Scientist: What surface does this nanobody cover on its target, the valyl-tRNA synthetase modifier from Straboviridae?

The target: MKYLIALLFVPMISIGTPMEDAINAAKYFCKEDKECIDILAIELDSSYYEGTKDSKNKNKYAALKKKETSLEDLCEKAPDSGICETYKLALMERYIAGITR

The starting nanobody: QVQLVESGGGLVQAGGSLRLSCAASGRTSSINAMAWFRQAPGKEREFVAAVSWGGNARYADSVKGRFTISRDNAKNTVFLQMNSLKPEDTAVYYCAASDYTGSGSIGDAFSYWGQGTQVTVSS

Co-folded model of the target and the binder:
Amino acid sequence: MKYLIALLFVPMISIGTPMEDAINAAKYFCKEDKECIDILAIELDSSYYEGTKDSKNKNKYAALKKKETSLEDLCEKAPDSGICETYKLALMERYIAGITR
Amino acid sequence: QVQLVESGGGLVQAGGSLRLSCAASGRTSSINAMAWFRQAPGKEREFVAAVSWGGNARYADSVKGRFTISRDNAKNTVFLQMNSLKPEDTAVYYCAASDYTGSGSIGDAFSYWGQGTQVTVSS
Repeated sequence: MKYLIALLFVPMISIGTPMEDAINAAKYFCKEDKECIDILAIELDSSYYEGTKDSKNKNKYAALKKKETSLEDLCEKAPDSGICETYKLALMERYIAGITR
Repeated sequence: QVQLVESGGGLVQAGGSLRLSCAASGRTSSINAMAWFRQAPGKEREFVAAVSWGGNARYADSVKGRFTISRDNAKNTVFLQMNSLKPEDTAVYYCAASDYTGSGSIGDAFSYWGQGTQVTVSS
């Protein structure tokens, strides 16, 4: 039974390749700094492909929980915790996009 | 927990080619993105190339079209094929790797670093 869940997922319409989506997300954090963009886009894209690896997992809830836990301490020593927490959410969002593919 | 060892550096004439390798050992199952950076004497360390787990690559503008990054995920090894080398490419080249844990700052995505390998390009 296939239903268009895309109608319920309004703000995250993907319009490009996963790498293009990663680049666009990185620009939010890096603005015009190309080196920053390149580095963050690779990390975001890696989170997406980690998700695709886990898409065959019979227990996706456990996989999601494990990914969330792996990022729990990401911002512990961050100079700007607000921006770092937003980046952590971006990493988690890319992972979810991968595991649901 | 992860050790990175570069190899393949050396002396090469301008216009020549060199292939760098970086092998990861230790708790390598957590490695995600891998990258190459370089640092010339008196300059800040600069980004060269990075490759995601999925094989997607990004390059600094100064090396596009001449350098190719690739990885063998089964061996946790990243490679940098450097063609059409110029004296400006002379630097210590560092391998870097990221994982899912311990990264505390945006832009500090790479938690593990090698000791570096010297590349010298003569005129």

Colleague: A mostly helical face, where greasy Ile39 and Ile42 lie among the target's acidic Asp38, Glu43, Asp45 and Glu50. Numbering runs sequentially along each chain, without an antibody scheme. All structures and outcomes here are computed predictions, and none has been measured.

Scientist: Each trial makes one swap in the parent sequence, the best binder so far. What about Phe110→Tyr in CDR3, where the ring rests on the target's Ile39?

Colleague: It comes out behind in the prediction, with no reliable placement. The added hydroxyl may be unwelcome against a greasy partner.

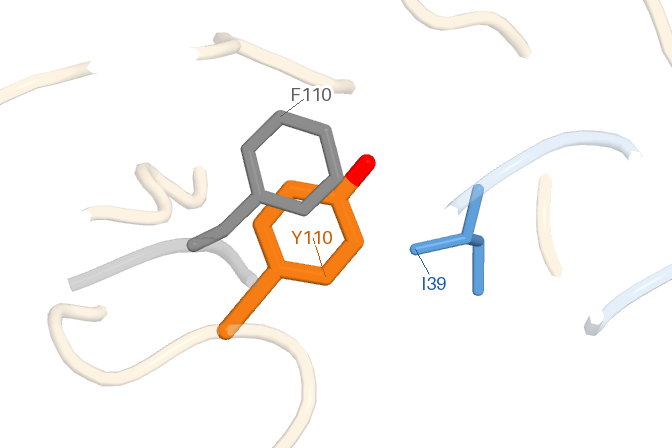
Phe110→Tyr beside Ile39, with the old side chain gray, the new one orange and target residues blue. In every panel, a dashed line is a polar contact in that particular model; only those that persist from model to model count as bonds in the text.

Scientist: CDR3's Tyr100 touches and hydrogen-bonds to the target's Glu50. How does Tyr100→Met fare?

Colleague: It comes out level. Methionine still touches Glu50, and its backbone bonds to the target's Lys67, while binder residues 52 and 53 lose contacts with Ser46. The tyrosine hydroxyl seems dispensable here.

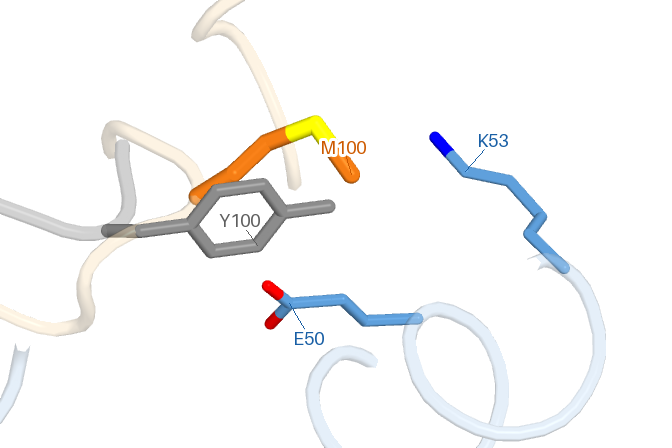
Tyr100→Met with the target's Glu50 and Lys53.

Scientist: And Ser103→Asn, where CDR3 only grazes the target's Leu74?

Colleague: The prediction hardly moves. Asparagine brushes the target's Lys77 and Ala78, and the binder's Ser98 gains a hydrogen bond to Glu43. Position 103 looks peripheral.

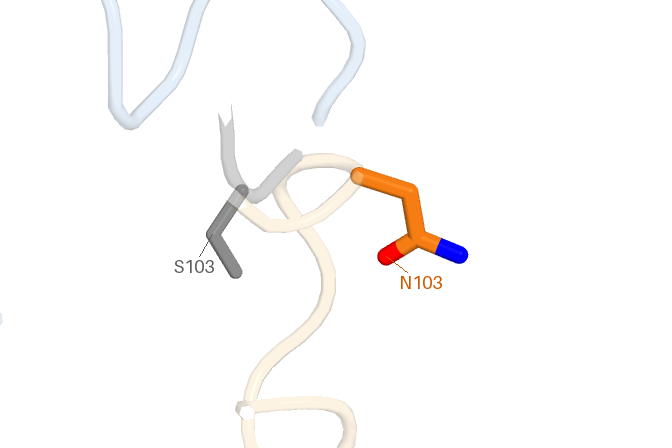
Ser103→Asn, with no target residue near enough to draw.

Scientist: Suppose Tyr100→Trp replaces the ring that meets the target's Glu50?

Colleague: The binder is far less likely to bind, by the model, and finds no convincing position. The double ring may be too broad.

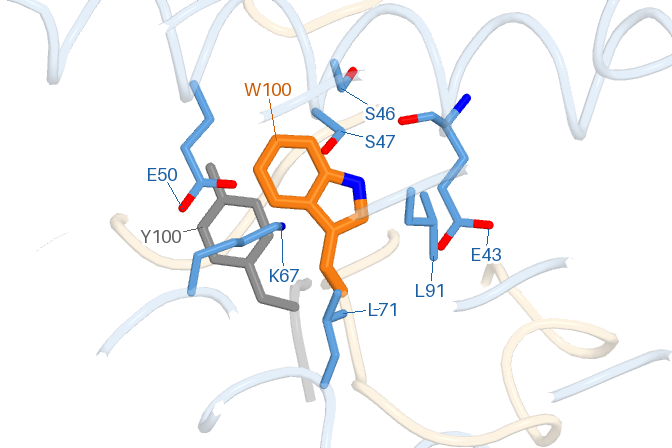
Tyr100→Trp among target residues including Glu43, Glu50 and Leu71.

Scientist: In CDR2, Ala50 sits against the target's Ile42. What does Ala50→Tyr do?

Colleague: It falls far behind in the prediction, with its docking uncertain. A ring probably cannot fit where a methyl group already reaches the helix.

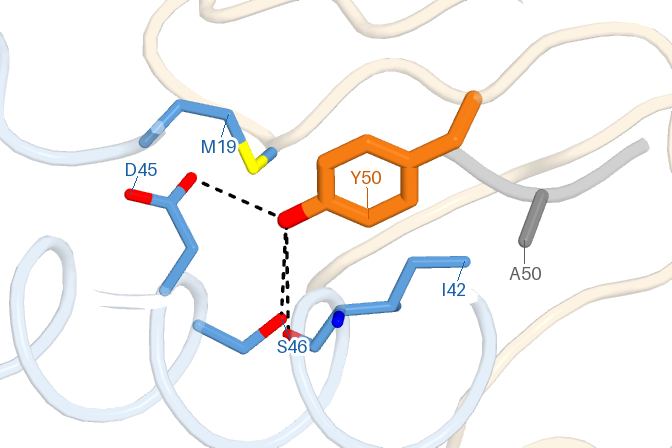
Ala50→Tyr near the target's Ile42, Asp45 and Ser46.

Scientist: CDR2's Arg58 forms a salt bridge with the target's Asp38, lies against Met19, Ile23 and Ile42, and sits near the like charge of Lys34. What about Arg58→Lys?

Colleague: Binding becomes much less likely, by the model, and no dependable complex emerges. The charge is kept, so this parent sequence may rely on arginine's broad, flat tip.

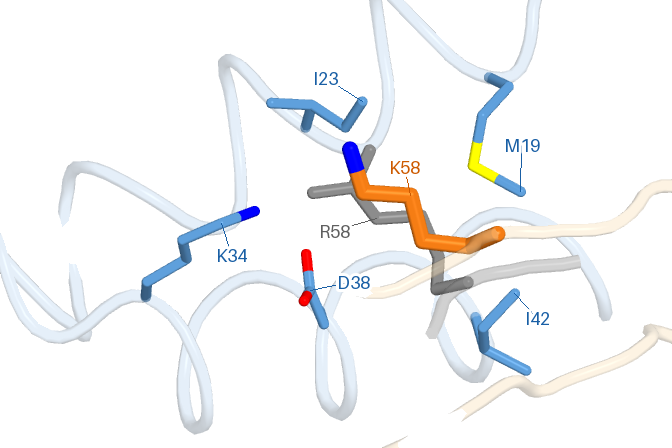
Arg58→Lys with the target's Met19, Ile23, Lys34, Asp38 and Ile42.

Scientist: And Ala50→Trp, at that contact with the target's Ile42?

Colleague: Far behind in the prediction, again without a trustworthy placement. Both aromatics suggest a lack of room.

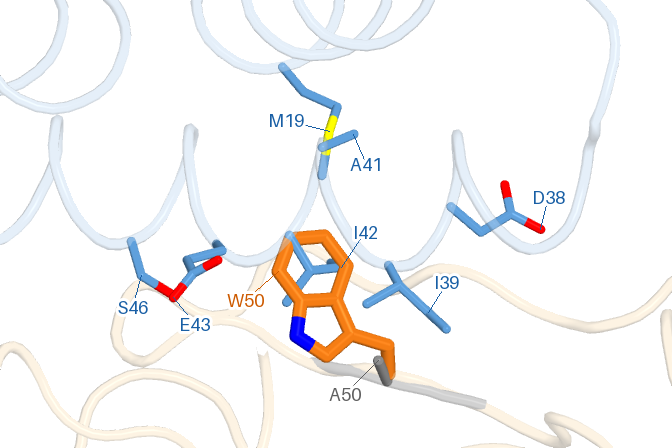
Ala50→Trp near the target's Ile39, Ile42 and Ser46.

Scientist: CDR2's Asn56 touches the target's Met19 and hydrogen-bonds to Asp45. How does Asn56→Tyr do?

Colleague: It is much less likely to bind, by the model, which cannot place it with confidence. A rigid ring may be awkward beside Asp45.

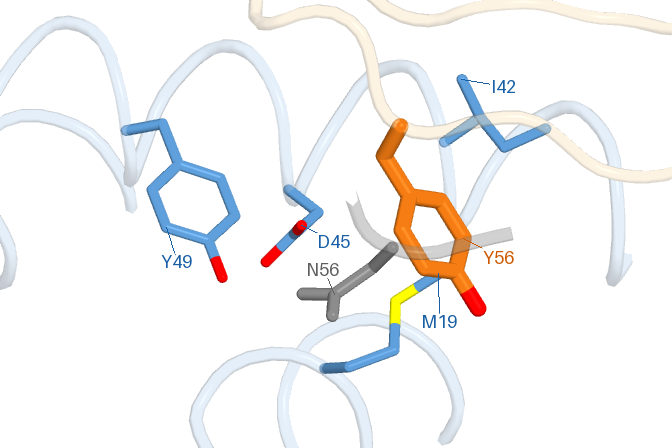
Asn56→Tyr with the target's Met19, Ile42, Asp45 and Tyr49.

Scientist: Nearby, the binder's Ser52 nestles against the target's Ile42, Asp45 and Ser46, hydrogen-bonding to Asp45. What of Ser52→Tyr?

Colleague: The prediction puts it far behind and leaves its position unresolved. Serine's hydroxyl works at close range, and tyrosine would probably push the helix away.

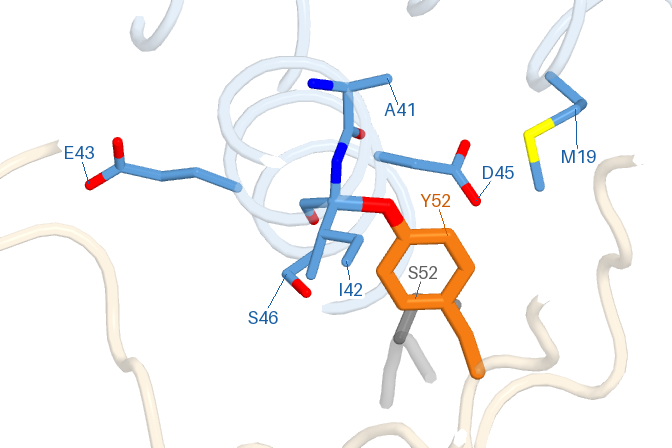
Ser52→Tyr near the target's Ile42, Asp45 and Ser46.

Scientist: CDR3's Gly102 has no consistent contact with the target. What happens with Gly102→Arg?

Colleague: It comes out far ahead in the prediction and becomes the parent sequence. Arginine forms a salt bridge with the target's Glu43, and its backbone bonds to that of Leu74. The binder's Ser98 also bonds to Glu43, and Asn32 gains a backbone bond to Ser46, though Ile106 leaves Ile83. Pairing a positive charge with an underused acid probably anchors the loop.

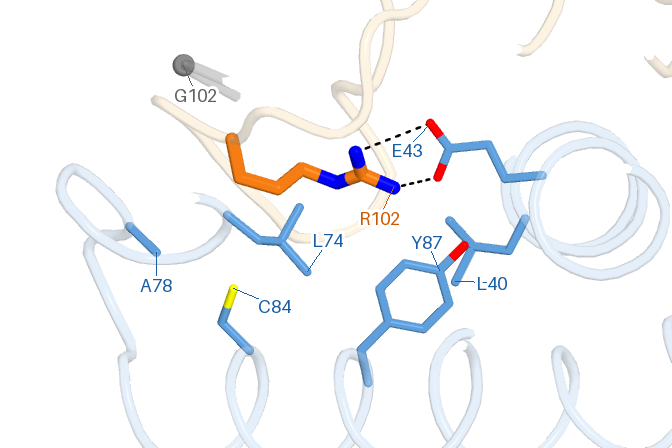
Gly102→Arg near the target's Glu43, Leu74 and Tyr87.

Scientist: The binder's Tyr100 now lies against the target's Glu43, Leu71 and Leu91, bonding to the backbone of Glu43 and Ser47. What about Tyr100→Pro?

Colleague: It drops far behind in the prediction. Proline only skims that patch, and the binder's Arg102 loses its salt bridge, despite new contacts from Thr101 and Ile106. Proline likely underfills the space and may distort the loop.

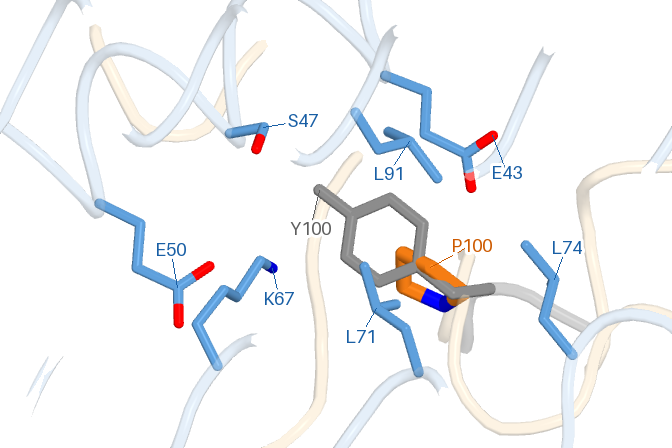
Tyr100→Pro near the target's Glu43, Ser47, Leu71 and Leu91.

Scientist: And Gly104→Ile, where CDR3 lightly brushes the target's Pro79?

Colleague: Far less likely to bind, by the model. Isoleucine reaches the target's Cys84, while the binder's Ile106 trades Tyr87 for Cys36. The loop may need glycine's flexibility more than an extra greasy contact.

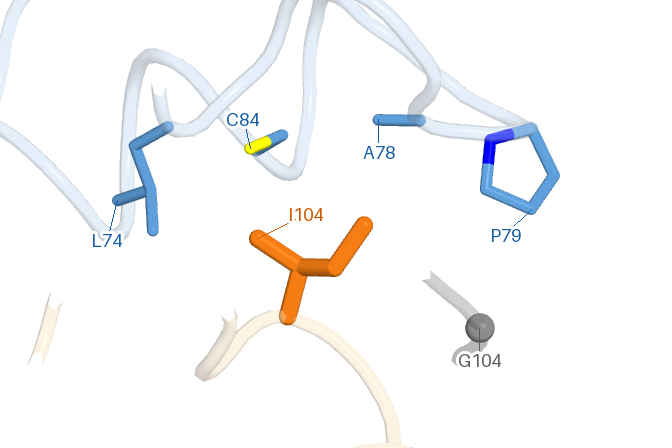
Gly104→Ile with the target's Leu74, Ala78, Pro79 and Cys84.

Scientist: What if Tyr100→Ser replaces the ring lying against the target's Glu43, Leu71 and Leu91?

Colleague: That lands far behind in the prediction. Serine makes only glancing contact with the target's Glu50, Lys67 and Ser70, and the binder's Ser52 loses its fit against Ile42 and Ser46. Since methionine was tolerated earlier, nonpolar reach seems to matter more than a hydroxyl.

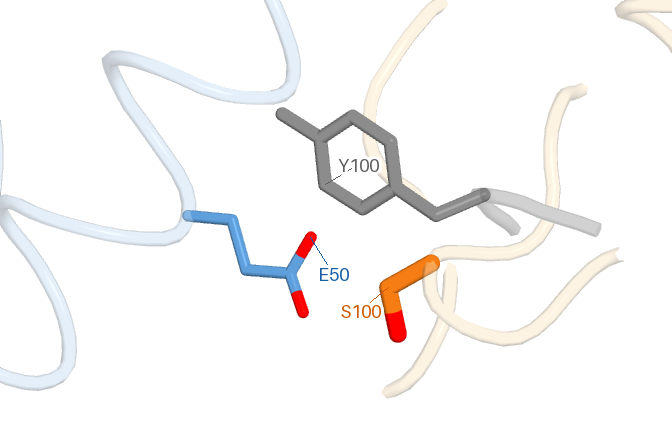
Tyr100→Ser with the target's Glu50.

Scientist: CDR2's Trp53 leans on the target's Ser46, Tyr49 and Lys53, with a backbone bond to Ser46. How does Trp53→Glu fare?

Colleague: It is more likely to bind, by the model, and joins Arg102 in the parent sequence. Glutamate keeps the Ser46 and Tyr49 contacts and touches the target's Glu50 despite their like charges. The binder's Tyr100 gains hydrogen bonds to Glu50 and Lys67, losing the one to Glu43's backbone. Removing bulk may let Tyr100 settle, but glutamate's own contacts don't explain the gain.

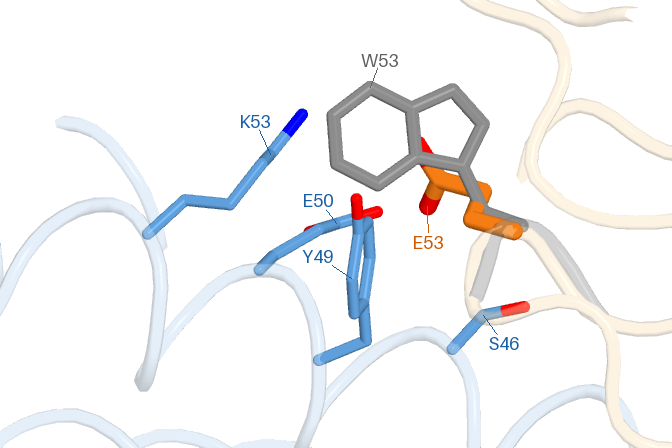
Trp53→Glu with the target's Ser46, Tyr49, Glu50 and Lys53.

Scientist: The binder's Asn56 now touches and hydrogen-bonds to the target's Asp45. What does Asn56→Ser do?

Colleague: It ties in the prediction, so asparagine stays. Serine keeps the hydrogen bond, which a smaller donor can apparently supply.

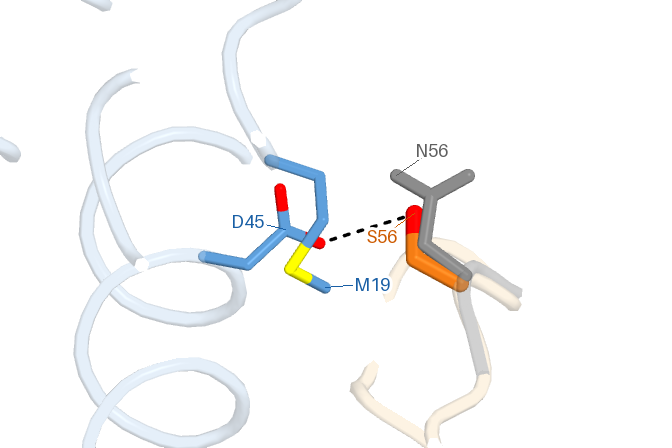
Asn56→Ser with the target's Met19 and Asp45.

Scientist: Arg58 still pairs with the target's Asp38 and touches Met19, Ile23 and Ile42. What does Arg58→Lys do in this parent sequence?

Colleague: It is about as likely to bind, by the model, and arginine stays. Lysine keeps Asp38 and Ile42 but gives up Met19 and Ile23. The same swap was very costly earlier, so perhaps the interface now depends less on arginine's extra contacts.

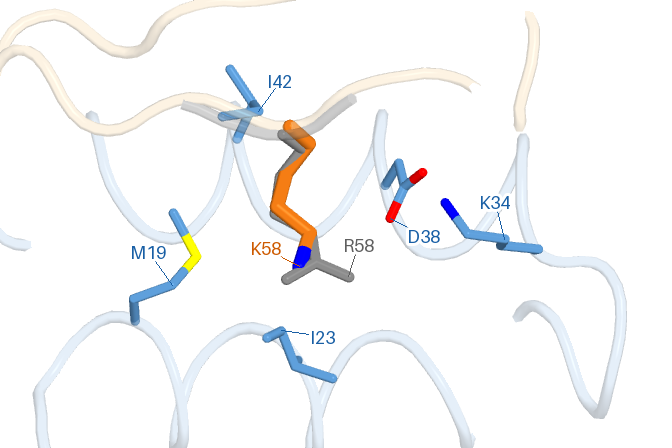
Arg58→Lys beside the target's Asp38 and Ile42, with Met19, Ile23 and Lys34.

Scientist: The binder's Tyr100 now touches the target's Glu43, Glu50, Leu71 and Leu91, and bonds to Ser47's backbone, Glu50 and Lys67. What about Tyr100→Lys?

Colleague: It comes out behind in the prediction. Lysine loses those contacts and sits near the target's positive Lys53. The binder's Glu53 gains a salt bridge to that residue, but Ser98 loses its bond to Glu43. A charged tip probably suits the leucine patch poorly.

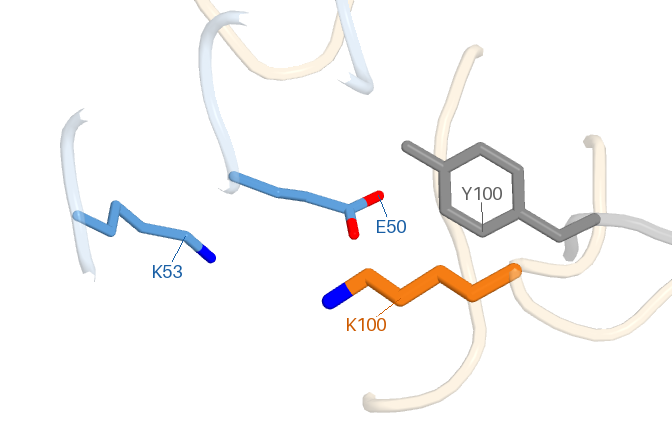
Tyr100→Lys with the target's Glu50 and Lys53.

Scientist: And Asn56→Lys, in place of the hydrogen bond to the target's Asp45?

Colleague: The prediction is essentially unchanged, so the swap isn't kept. Lysine lies against the target's Met19 and Asp45 without a salt bridge. The hydrogen bond appears optional, and a flexible chain seems to fit where tyrosine's ring did not.

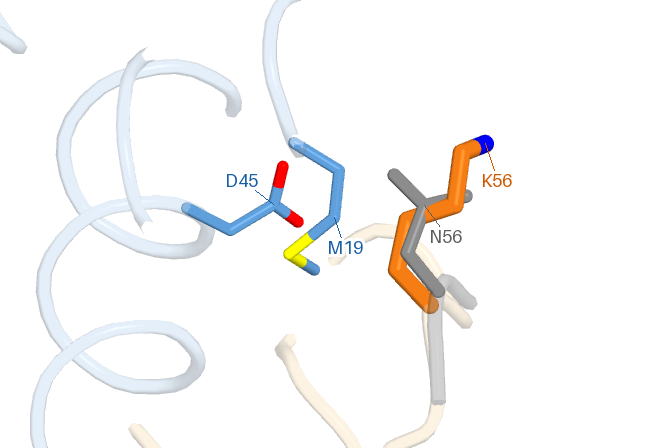
Asn56→Lys against the target's Met19 and Asp45.

Scientist: Which design is best overall?

Colleague: The one carrying Gly102→Arg and Trp53→Glu. It comes out far ahead of the start in the prediction, with a confidently modelled interface.

Its sequence: QVQLVESGGGLVQAGGSLRLSCAASGRTSSINAMAWFRQAPGKEREFVAAVSEGGNARYADSVKGRFTISRDNAKNTVFLQMNSLKPEDTAVYYCAASDYTRSGSIGDAFSYWGQGTQVTVSS

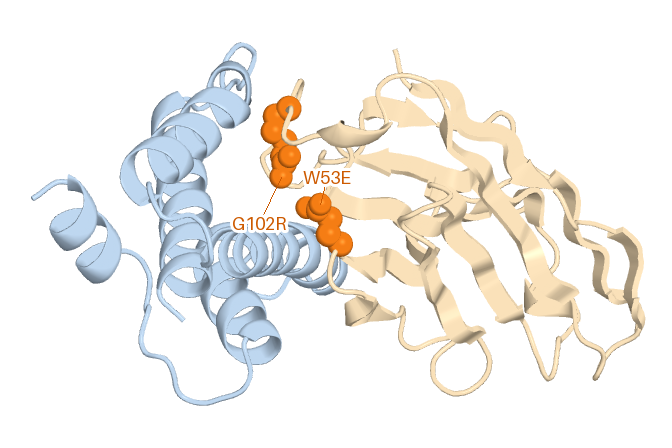
The final complex, with the target pale blue, the binder pale orange and the changed side chains as orange spheres.

Scientist: So what does this target want from a binder?

Colleague: The predictions favor positive partners for its acids: the binder's Arg102 at Glu43, and Arg58 at Asp38, where lysine serves only in the later design. They favor small residues at binder positions 50 and 52 against Ile42, and glutamate over tryptophan at 53. Position 100 suits tyrosine, reaching the target's Leu71 and Leu91, though methionine matches it in the starting design. The binder's Phe47, Phe110 and Ile106 cover the target's greasy Ile39, Leu40 and Tyr87, though of these only Phe110 is tested. Positions 56 and 103 allow some polar variation.

The predictions argue against aromatic rings at 50, 52 and 56, tyrosine at 110, isoleucine in place of Gly104, and proline, serine, lysine or tryptophan at 100.